# Side-chain recognition between a nanobody and a bacterial C1A peptidase domain

The target, a bacterial papain-like (peptidase C1A) domain: MKYKKNFGWVPDIPDRRDFLYSAIRPVVKLPDKTDLREWCSEVEQQGRLGSCTAQALAGNIEFLDKRVDAVYVDVSRLFIYYNERALEGTVDYDSGASLRDGIKTLKKDGTCHEENWPYVISRFDKKPPARCYTEARLHRIESYHRLNTLSEMLTCLTEGYPFVFGFAVYESFESESVKRTGVVHMPKEKERVIGGHAVMAIGYDRQKKRFLVRNSWGRQWGMDGYFTMPFEYLETLAADFWTIRR

The starting binder, a nanobody: QVQLVETGGGLVQTGGSLRLSCKASGRTSGILGMGWFRQAPGKERDFVAKIRTYFGSTTYADSVKGRFTISRDNASNMVYLLMNNLKPEDTAVYYCAAARFLSRNGRYPEDYDYWGQGTQVTVSS

Structure prediction before any mutation:
């Protein structure tokens, strides 16, 4: 295979029927910096399962729970990963998934507590029991919108909400320097794409022209589980930008 | 699995125009970049043009800038190459190519995952 299996983002394309962030975008002045980490749940460990879309979406739901309801709810990542693959017809193997499909399942089915369907990698192809689906309907999203421009990305974060996205992973993303520091640079001309990964943006710095992004590879990776990435990277090597609301 | 099928090739006189079409079928939702390459007899495949699906940005080989236009219709899963002011040196087999992930360069064949069978363009003097 040309690409590593354990990343897991399946790219998607814009659809004319997508709800657009431009339709709900507030009129705001953009500060030089935004950092939403205080509302983020603890960084999770994805392991060798290609569940990055589910990891990002679970983190986004947990963010909304904390920011809106002032409570922490540990969201079942395996439940989300099963359901997004069920919508795509790929439950029998570790296929990854698209962010739009994961989001559609959050609107239709919701998600359940992690303790009721724990992250046991070997059970990724087992359908969660009916009680998980009954519980999940209490934890649905109300809306989702596609972001199309850098200005919209900055505005969304300034408004106080994260967005999820996918990006092409180059060889240097796995370097010891990035693992240690969480500072991601634009790939060099000779670097090769090794896969696609999905994550959640939670901040920016306009002076440095970098986004602050939450990963799902544990706290020991990068900057306590986070990394920074150039504006140019999201503008040229990323896609599938979505924001969700409760 | 993505299949690419090119149409629109043929014989045209110097200064003429052609529009190539590429129909993508299969699991096309996972395609973020598309491009056109061409191969003259005895030569390697050369980059012609690319387009990013999500943002729609385009890039062209210097030899075709101002004469060729790449475009995409997401609803029909079609990519087009409008070729104006054709020259004899444009004679080649034209290939449609598709990539699952965005690449920084996008000008090399190894940047693409799927290929069409090609369509012949012949520009007579």
């Amino acid at each position: 295979m040309k690409y590593k299996k354990n990343f897991g983002w399946v790219p998607d394309i814009p659809d004319r029927r997508d709800f657009l962030y431009s339709a709900i975008r507030p009129v705001v002045k953009l500060p030089d910096k935004t950092d939403l980490r205080e509302w983020c749940s603890e960084v999770e460990q994805q392991g060798r399962l290609g569940s990055c879309t589910a990891q990002a979406l679970a983190g986004n739901i947990e963010f909304l729970d904390k920011r809106v309801d002032a409570v922490y709810v540990d969201v079942s990542r395996l439940f989300i990963y099963y359901n997004e693959r069920a919508l795509e017809g790929t439950v029998d193997y570790d296929s990854g998934a698209s962010l739009r499909d994961g989001i559609k399942t959050l609107k239709k089915d919701g998600t359940c507590h992690e303790e009721n369907w724990p992250y046991v990698i070997s059970r990724f192809d087992k359908k969660p029991p009916a009680r998980c689906y009954t519980e999940a309907r209490l934890h649905r999203i109300e809306s989702y919108h596609r972001l199309n421009t850098l200005s919209e990305m900055l505005t969304c974060l300034t408004e106080g909400y994260p967005f999820v996205f996918g990006f092409a992973v180059y060889e240097s993303f796995e370097s010891e320097s990035v693992k240690r520091t969480g500072v991601v640079h634009m790939p060099k001309e000779k670097e090769r794409v090794i896969g696609g990964h999905a994550v959640m943006a939670i901040g920016y710095d306009r002076q440095k022209k970098r986004f602050l992004v939450r990963n799902s590879w544990g706290r020991q990776w990068g900057m306590d589980g986070y990394f920074t990435m150039p504006f140019e990277y999201l503008e040229t090597l990323a896609a599938d930008f979505w924001t969700i609301r409760r | 699995q993505v299949q690419l099928v090119e149409t629109g090739g043929g014989l045209v006189q110097t200064g003429g125009s052609l529009r190539l079409s590429c129909k993508a079928s299969g699991r096309t939702s996972g395609i973020l970049g598309m491009g056109w390459f061409r191969q003259a007899p005895g030569k390697e495949r050369d980059f012609v043009a690319k387009i990013r699906t999500y943002f729609g940005s385009t890039t062209y080989a210097d030899s075709v800038k101002g004469r060729f236009t790449i475009s995409r219709d997401n609803a029909s899963n079609m990519v087009y190459l409008l070729m104006n002011n054709l020259k004899p040196e444009d004679t080649a087999v034209y290939y449609c190519a598709a990539a699952r992930f965005l690449s920084r360069n996008g000008r090399y064949p190894e940047d693409y995952d799927y290929w069409g069978q090609g369509t012949q363009v012949t520009v007579s003097s």

The site was mostly made of target loops. The binder's CDR1 lay against target Trp9 and Pro11, and CDR2 met target Ile13, Pro14, Arg146 and the stretch from Glu235 to Phe241. CDR3 reached from the target's N-terminus to its segment between Met186 and Gly196. Numbering is sequential along each chain, without an antibody scheme.

All structures and effects described here are unverified predictions from a model, not measurements.

## 1. Positions 55 and 100

The first mutant changed binder phenylalanine 55 to aspartate and arginine 100 to lysine. Phe55 had rested against target Glu235 and Phe241, while Arg100 only grazed target Tyr3 and Pro11.

The pair was predicted to weaken binding and was dropped. No reliable binding mode emerged. Aspartate would lose the ring contact and bring negative charge near target Glu235, a plausible cause, although the lysine may have contributed.

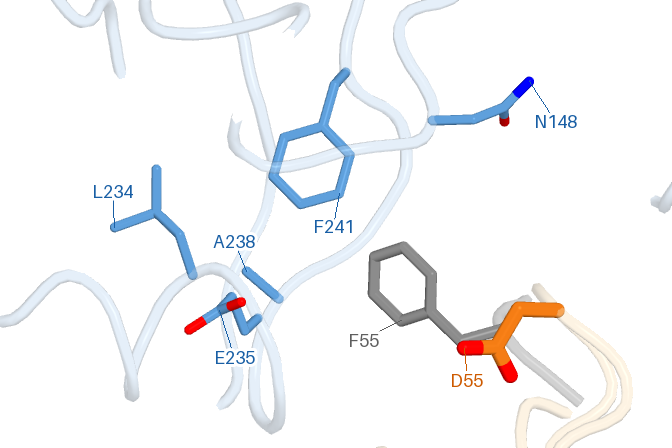
Phenylalanine 55 to aspartate near target Glu235 and Phe241, with the old side chain gray, the new one orange and target residues blue. Throughout, dashed lines are the polar contacts of just the one model drawn; the text follows the consensus of the predictions, so the two can differ.

## 2. Positions 32 and 52

Binder leucine 32 was changed to arginine, and arginine 52 to asparagine. Leu32 had sat against target Trp9, Pro11 and Ala239, and Arg52 had hydrogen-bonded to the backbone of target Thr236.

With these replacements, the binder appeared in the model to underperform the running best by a wide margin. Its placement was uncertain. A charged group would suit the nonpolar patch poorly, and asparagine may have been too short to reach the target backbone.

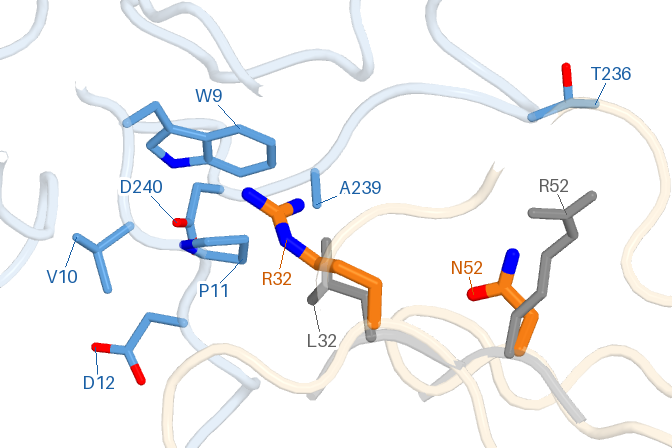
Leucine 32 to arginine and arginine 52 to asparagine, overlaid on the earlier pose near target Trp9, Pro11, Thr236 and Ala239.

## 3. Positions 29 and 32

This mutant changed binder serine 29 to tryptophan and leucine 32 to valine. Ser29 had lightly brushed target Pro11, Asp12 and Ile13, and Leu32 had covered the patch at target Trp9, Pro11 and Ala239.

It was predicted to be a much weaker binder than the running best, and could not be positioned reliably. Valine may have underfilled the patch, or tryptophan may have crowded the target loop.

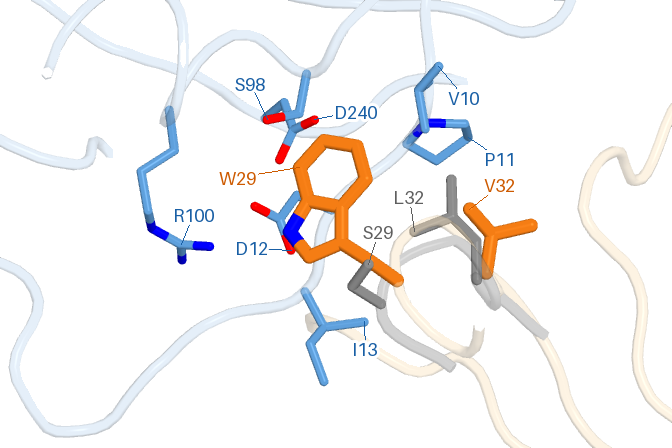
Serine 29 to tryptophan and leucine 32 to valine, overlaid on the earlier pose near target Pro11, Asp12 and Ile13.

## 4. Positions 101 and 105

Binder phenylalanine 101 was changed to aspartate, and asparagine 105 to threonine. Phe101 had nestled among target Tyr3, Trp9, Pro11, Val193, Gly195 and Gly196. Asn105 had hydrogen-bonded to target Glu189.

Against the running best, the computed result was far worse, with no dependable pose. Burying a carboxylate in a largely nonpolar pocket is costly, which makes Asp101 the likelier, though unproven, cause.

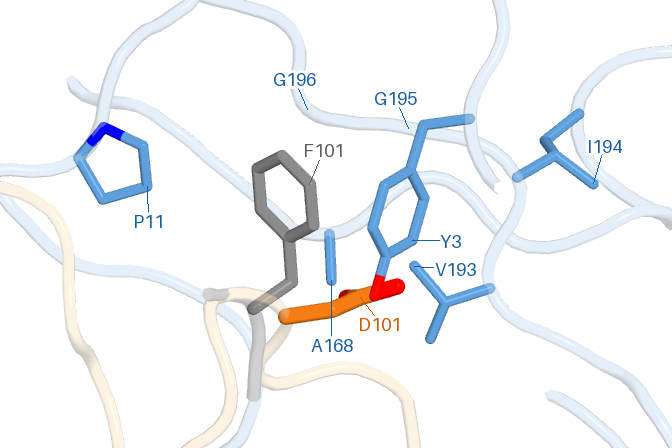
Phenylalanine 101 to aspartate, overlaid on the earlier pose among target Tyr3, Pro11, Val193 and Gly195.

## 5. Positions 55 and 101

Here binder phenylalanine 55 became glycine and phenylalanine 101 became valine. The first ring had touched target Glu235 and Phe241, and the second had occupied the pocket beside target Trp9.

The predicted affinity trailed that of the running best by far, and the model settled on no convincing complex. Neither replacement added charge, so lost nonpolar surface was the likely explanation. The starting design remained the running best.

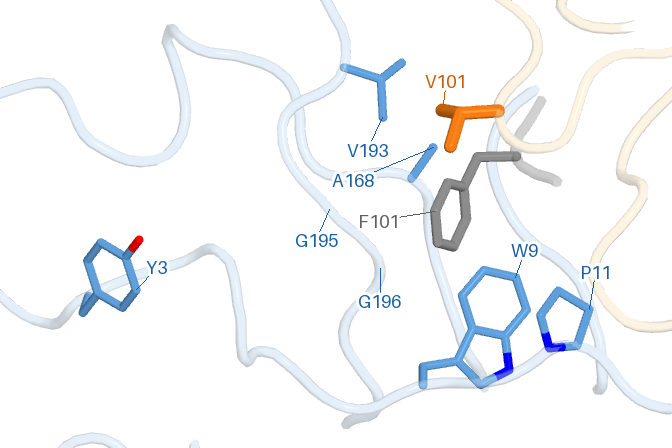
Phenylalanine 101 to valine among target Tyr3, Trp9, Pro11 and Val193.

## 6. Positions 102 and 104

Binder leucine 102 was changed to arginine, and arginine 104 to tyrosine. Leu102 had lain along target Thr236, Leu237 and Ala238. Arg104 had touched target Met186, Pro187 and Leu237, hydrogen-bonding to the Pro187 backbone and, through its own backbone, to target Tyr170.

In this mutant, the modelled interaction was greatly weakened, and the pose was left unresolved. A long, charged residue at 102 may have fitted badly against the nonpolar surface, but the two effects could not be separated.

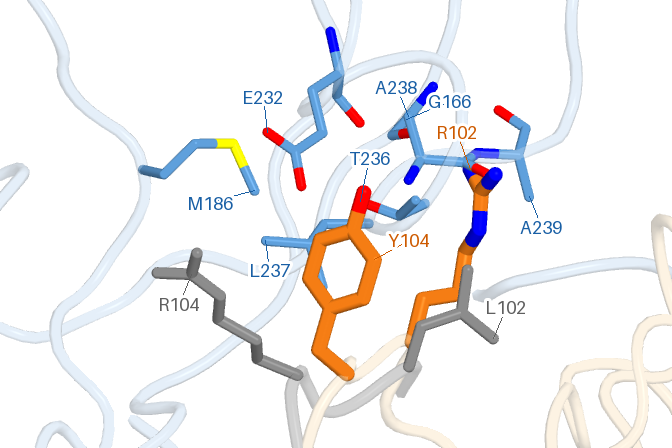
Leucine 102 to arginine and arginine 104 to tyrosine, overlaid on the earlier pose near target Met186, Leu237 and Ala238.

## 7. Position 102

Binder leucine 102, which lay along target Thr236 to Ala238, was changed to proline.

The replacement was predicted to strengthen binding, and this mutant became the running best. Pro102 retained only the contact with target Leu237, so added contact did not explain the gain. Proline restricts the backbone and may have held CDR3 in a suitable shape.

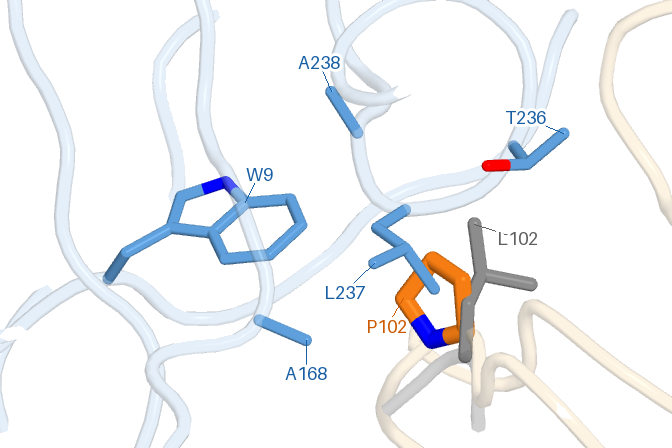
Leucine 102 to proline beside target Ala168, Thr236, Leu237 and Ala238.

## 8. Positions 101 and 108

This mutant changed binder phenylalanine 101 to leucine and tyrosine 108 to glutamate. Phe101 had filled its pocket, and in the running best Tyr108 hydrogen-bonded to target Glu189.

With both in place, the binder was predicted to underperform the running best. Leu101 stayed in the pocket but lost target Pro11, and Glu108 found no lasting partner. Binder Asp113 also stopped resting against target Tyr3, while a backbone hydrogen bond between binder Ser29 and target Ile13 gave way to one between binder Gly30 and target Pro11. Poorer pocket filling, repulsion from target Glu189, or both could account for the decline.

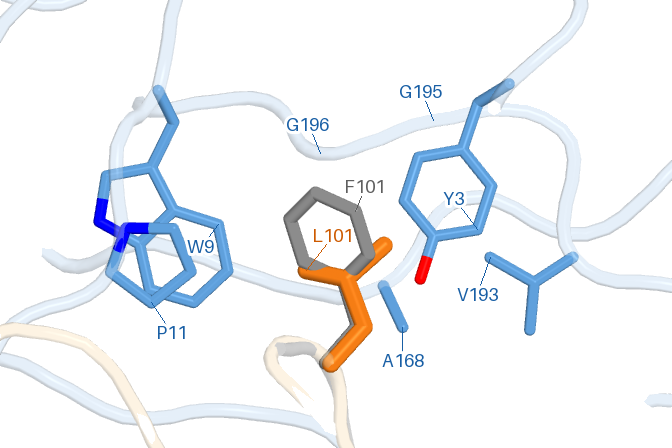
Phenylalanine 101 to leucine among target Tyr3, Trp9, Pro11 and Val193.

## 9. Position 100

Binder arginine 100, in marginal contact with target Tyr3 and Pro11, was changed to proline.

In predicted binding, this mutant was about the same as the running best, and it was not retained. Pro100 settled against target Tyr3, and binder Pro102 reached target Ala168. The arginine's charge was apparently dispensable, and the new contacts brought no clear benefit.

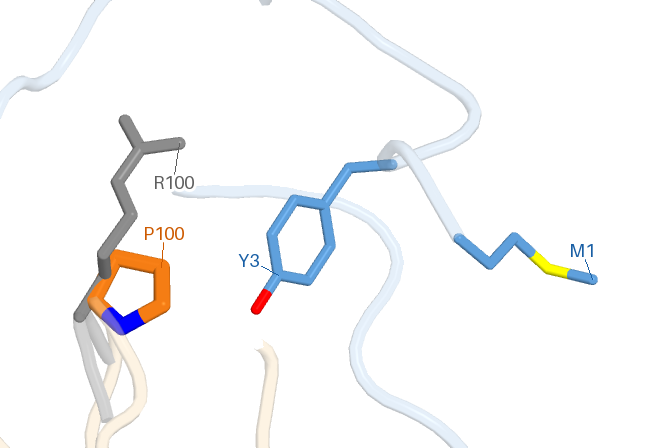
Arginine 100 to proline near target Met1 and Tyr3.

## 10. Positions 54 and 108

Binder tyrosine 54 was changed to phenylalanine, and tyrosine 108 to serine. Tyr54 had sat among target Pro14, Arg146, Ala239, Asp240 and Phe241, hydrogen-bonding to the side chain and backbone of Asp240. Tyr108 had bonded to target Glu189.

The computed result was worse than for the running best. Phe54 kept most of the ring contacts but lost those with target Asp240, and Ser108 made no persistent contact. Either loss could have mattered, though this was the second mutant to lose Tyr108 and decline.

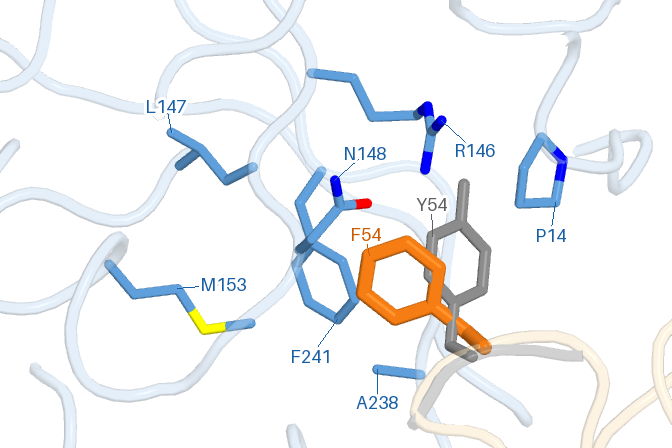
Tyrosine 54 to phenylalanine near target Pro14, Arg146 and Phe241.

## 11. Position 110

Binder glutamate 110, whose backbone hydrogen-bonded to target Lys2, was changed to aspartate.

The predicted affinity roughly equalled that of the running best, which stayed in place. Asp110 kept the bond, as expected of a main-chain contact. The bond from binder Tyr108 to target Glu189 disappeared without evident cost, suggesting that it was not essential in itself.

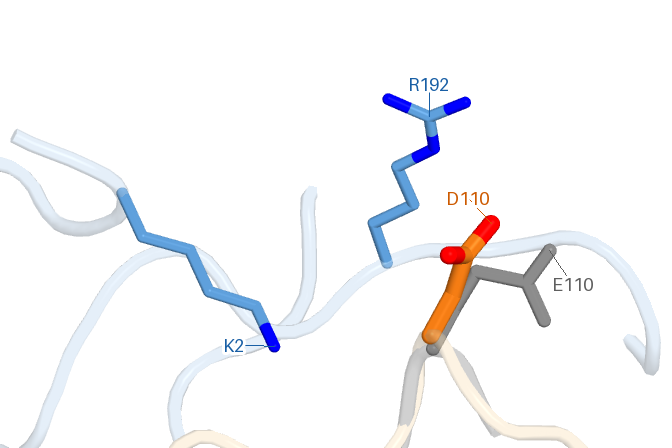
Glutamate 110 to aspartate near target Lys2 and Arg192.

## 12. Positions 104 and 105

This mutant changed binder arginine 104 to tyrosine and asparagine 105 to tyrosine. Arg104 had touched target Met186 and Pro187 and hydrogen-bonded to Pro187 and Tyr170, while Asn105 by now scarcely reached target Glu189.

The modelled interaction was strengthened, and both replacements were carried forward. Tyr104 gave up the bond to target Pro187 but kept the other contacts, adding target Leu237 and a hydrogen bond to target Glu232. Tyr105 lay against target Lys188 and Glu189, and binder Pro102 gained target Ala168.

The rings probably covered this mixed polar and nonpolar surface more fully, although neither could be credited alone. Tyr104's acceptability here also pointed to Arg102 as the main liability in mutant 6.

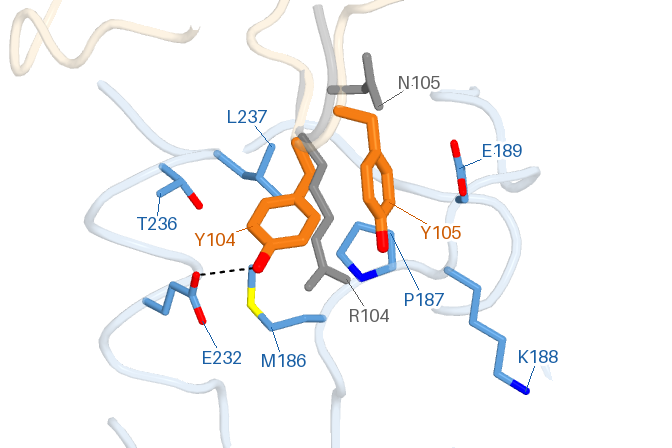
Arginine 104 to tyrosine and asparagine 105 to tyrosine beside target Met186, Pro187, Lys188, Glu189 and Glu232.

## 13. Position 100

Binder arginine 100, which skimmed target Tyr3, Val10 and Pro11, was changed to isoleucine.

The replacement left predicted binding essentially unchanged and was not kept. Ile100 rested against target Pro11, but, as with proline here, closer nonpolar contact alone seemed to add little.

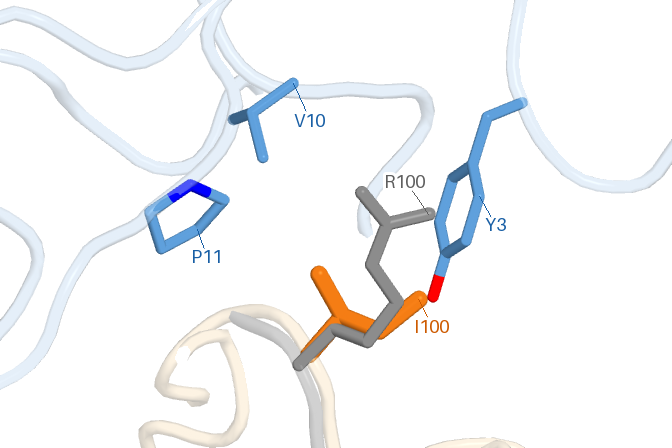
Arginine 100 to isoleucine near target Tyr3, Val10 and Pro11.

## 14. Positions 30 and 100

Binder glycine 30 was changed to valine, together with arginine 100 to isoleucine. Gly30 had just reached target Pro11, and Arg100 had skimmed the same loop.

With this pair, the binder appeared in the model to outbind the running best, and took its place. Ile100 again met target Pro11, while Val30 only brushed target Val10 and Pro11. Since isoleucine alone had been neutral, valine made the difference, at least alongside Ile100. Its faint contacts hardly explained the gain; it may have stiffened CDR1.

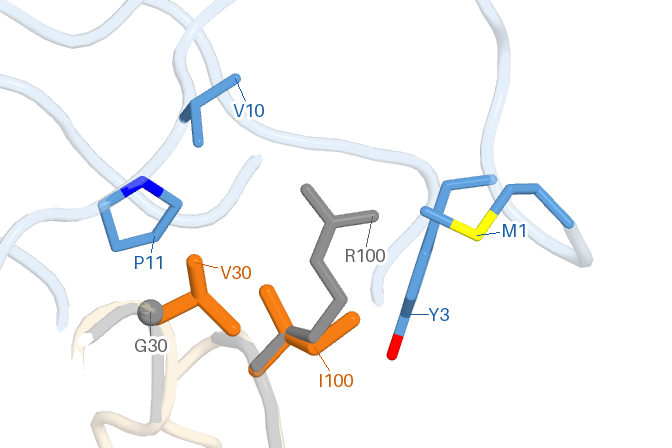
Glycine 30 to valine and arginine 100 to isoleucine near target Tyr3, Val10 and Pro11.

## 15. Positions 30 and 104

This mutant changed binder valine 30 to glycine and tyrosine 104 to arginine. Val30 had brushed target Val10 and Pro11. Tyr104 had lain against target Met186, Pro187 and Leu237 and bonded to target Glu232 and Tyr170.

It was predicted to be a weaker binder than the running best and was discarded. Gly30 lost target Val10. Arg104 kept most contacts, formed a salt bridge with target Glu232 and bonded to the Pro187 backbone, while binder Tyr54 regained a hydrogen bond to target Asp240. These polar gains did not compensate. Losing Val30 may have been enough to explain the decline, so the role of Tyr104 remained uncertain.

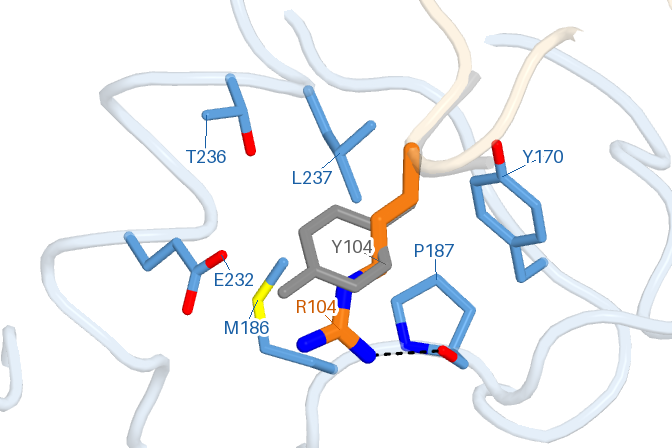
Tyrosine 104 to arginine near target Tyr170, Met186, Pro187, Glu232 and Leu237.

## The best design

Mutant 14 was the best overall, carrying Val30, Ile100, Pro102, Tyr104 and Tyr105. It was predicted to bind far better than the starting design, with a confidently modelled interface.

Its sequence: QVQLVETGGGLVQTGGSLRLSCKASGRTSVILGMGWFRQAPGKERDFVAKIRTYFGSTTYADSVKGRFTISRDNASNMVYLLMNNLKPEDTAVYYCAAAIFPSYYGRYPEDYDYWGQGTQVTVSS

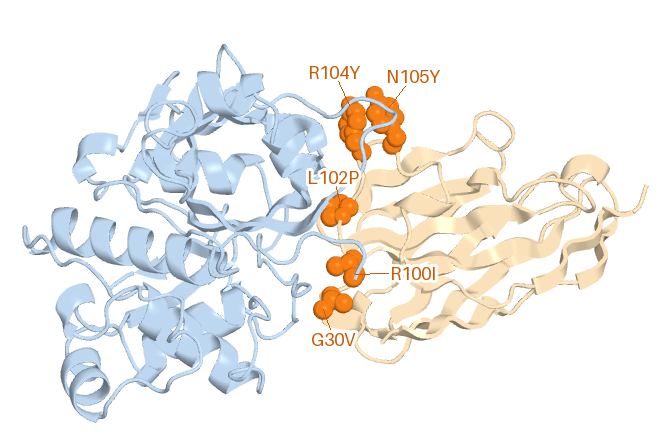
The final complex, with the target pale blue, the binder pale orange and side chains that differ from the start as orange spheres.

## What the target wants from a binder

The predictions favored a nonpolar and aromatic core: binder Phe101 in the pocket lined by target Tyr3, Trp9, Pro11 and Val193, Leu32 against target Trp9 and Pro11, and Tyr54 and Phe55 against target Phe241. They also favored proline at 102 beside target Leu237, the tyrosine pair at 104 and 105 along target Met186 to Glu189, and valine at 30 alongside Ile100.

Polar contacts completed the modelled interface. Binder Arg52 bonded to the target Thr236 backbone and Tyr108 to target Glu189, while binder Asp111 and Asp113 formed salt bridges with target Arg192 and Lys2, respectively. Position 100 tolerated arginine, proline or isoleucine, and position 110 either acidic residue.

The predictions disfavored mutants that put charge at binder positions 32, 55, 101 or 102, shrank the side chains at 32, 55 or 101, or removed Tyr108. All of those mutants carried paired replacements, so these cautions are inferences rather than isolated effects.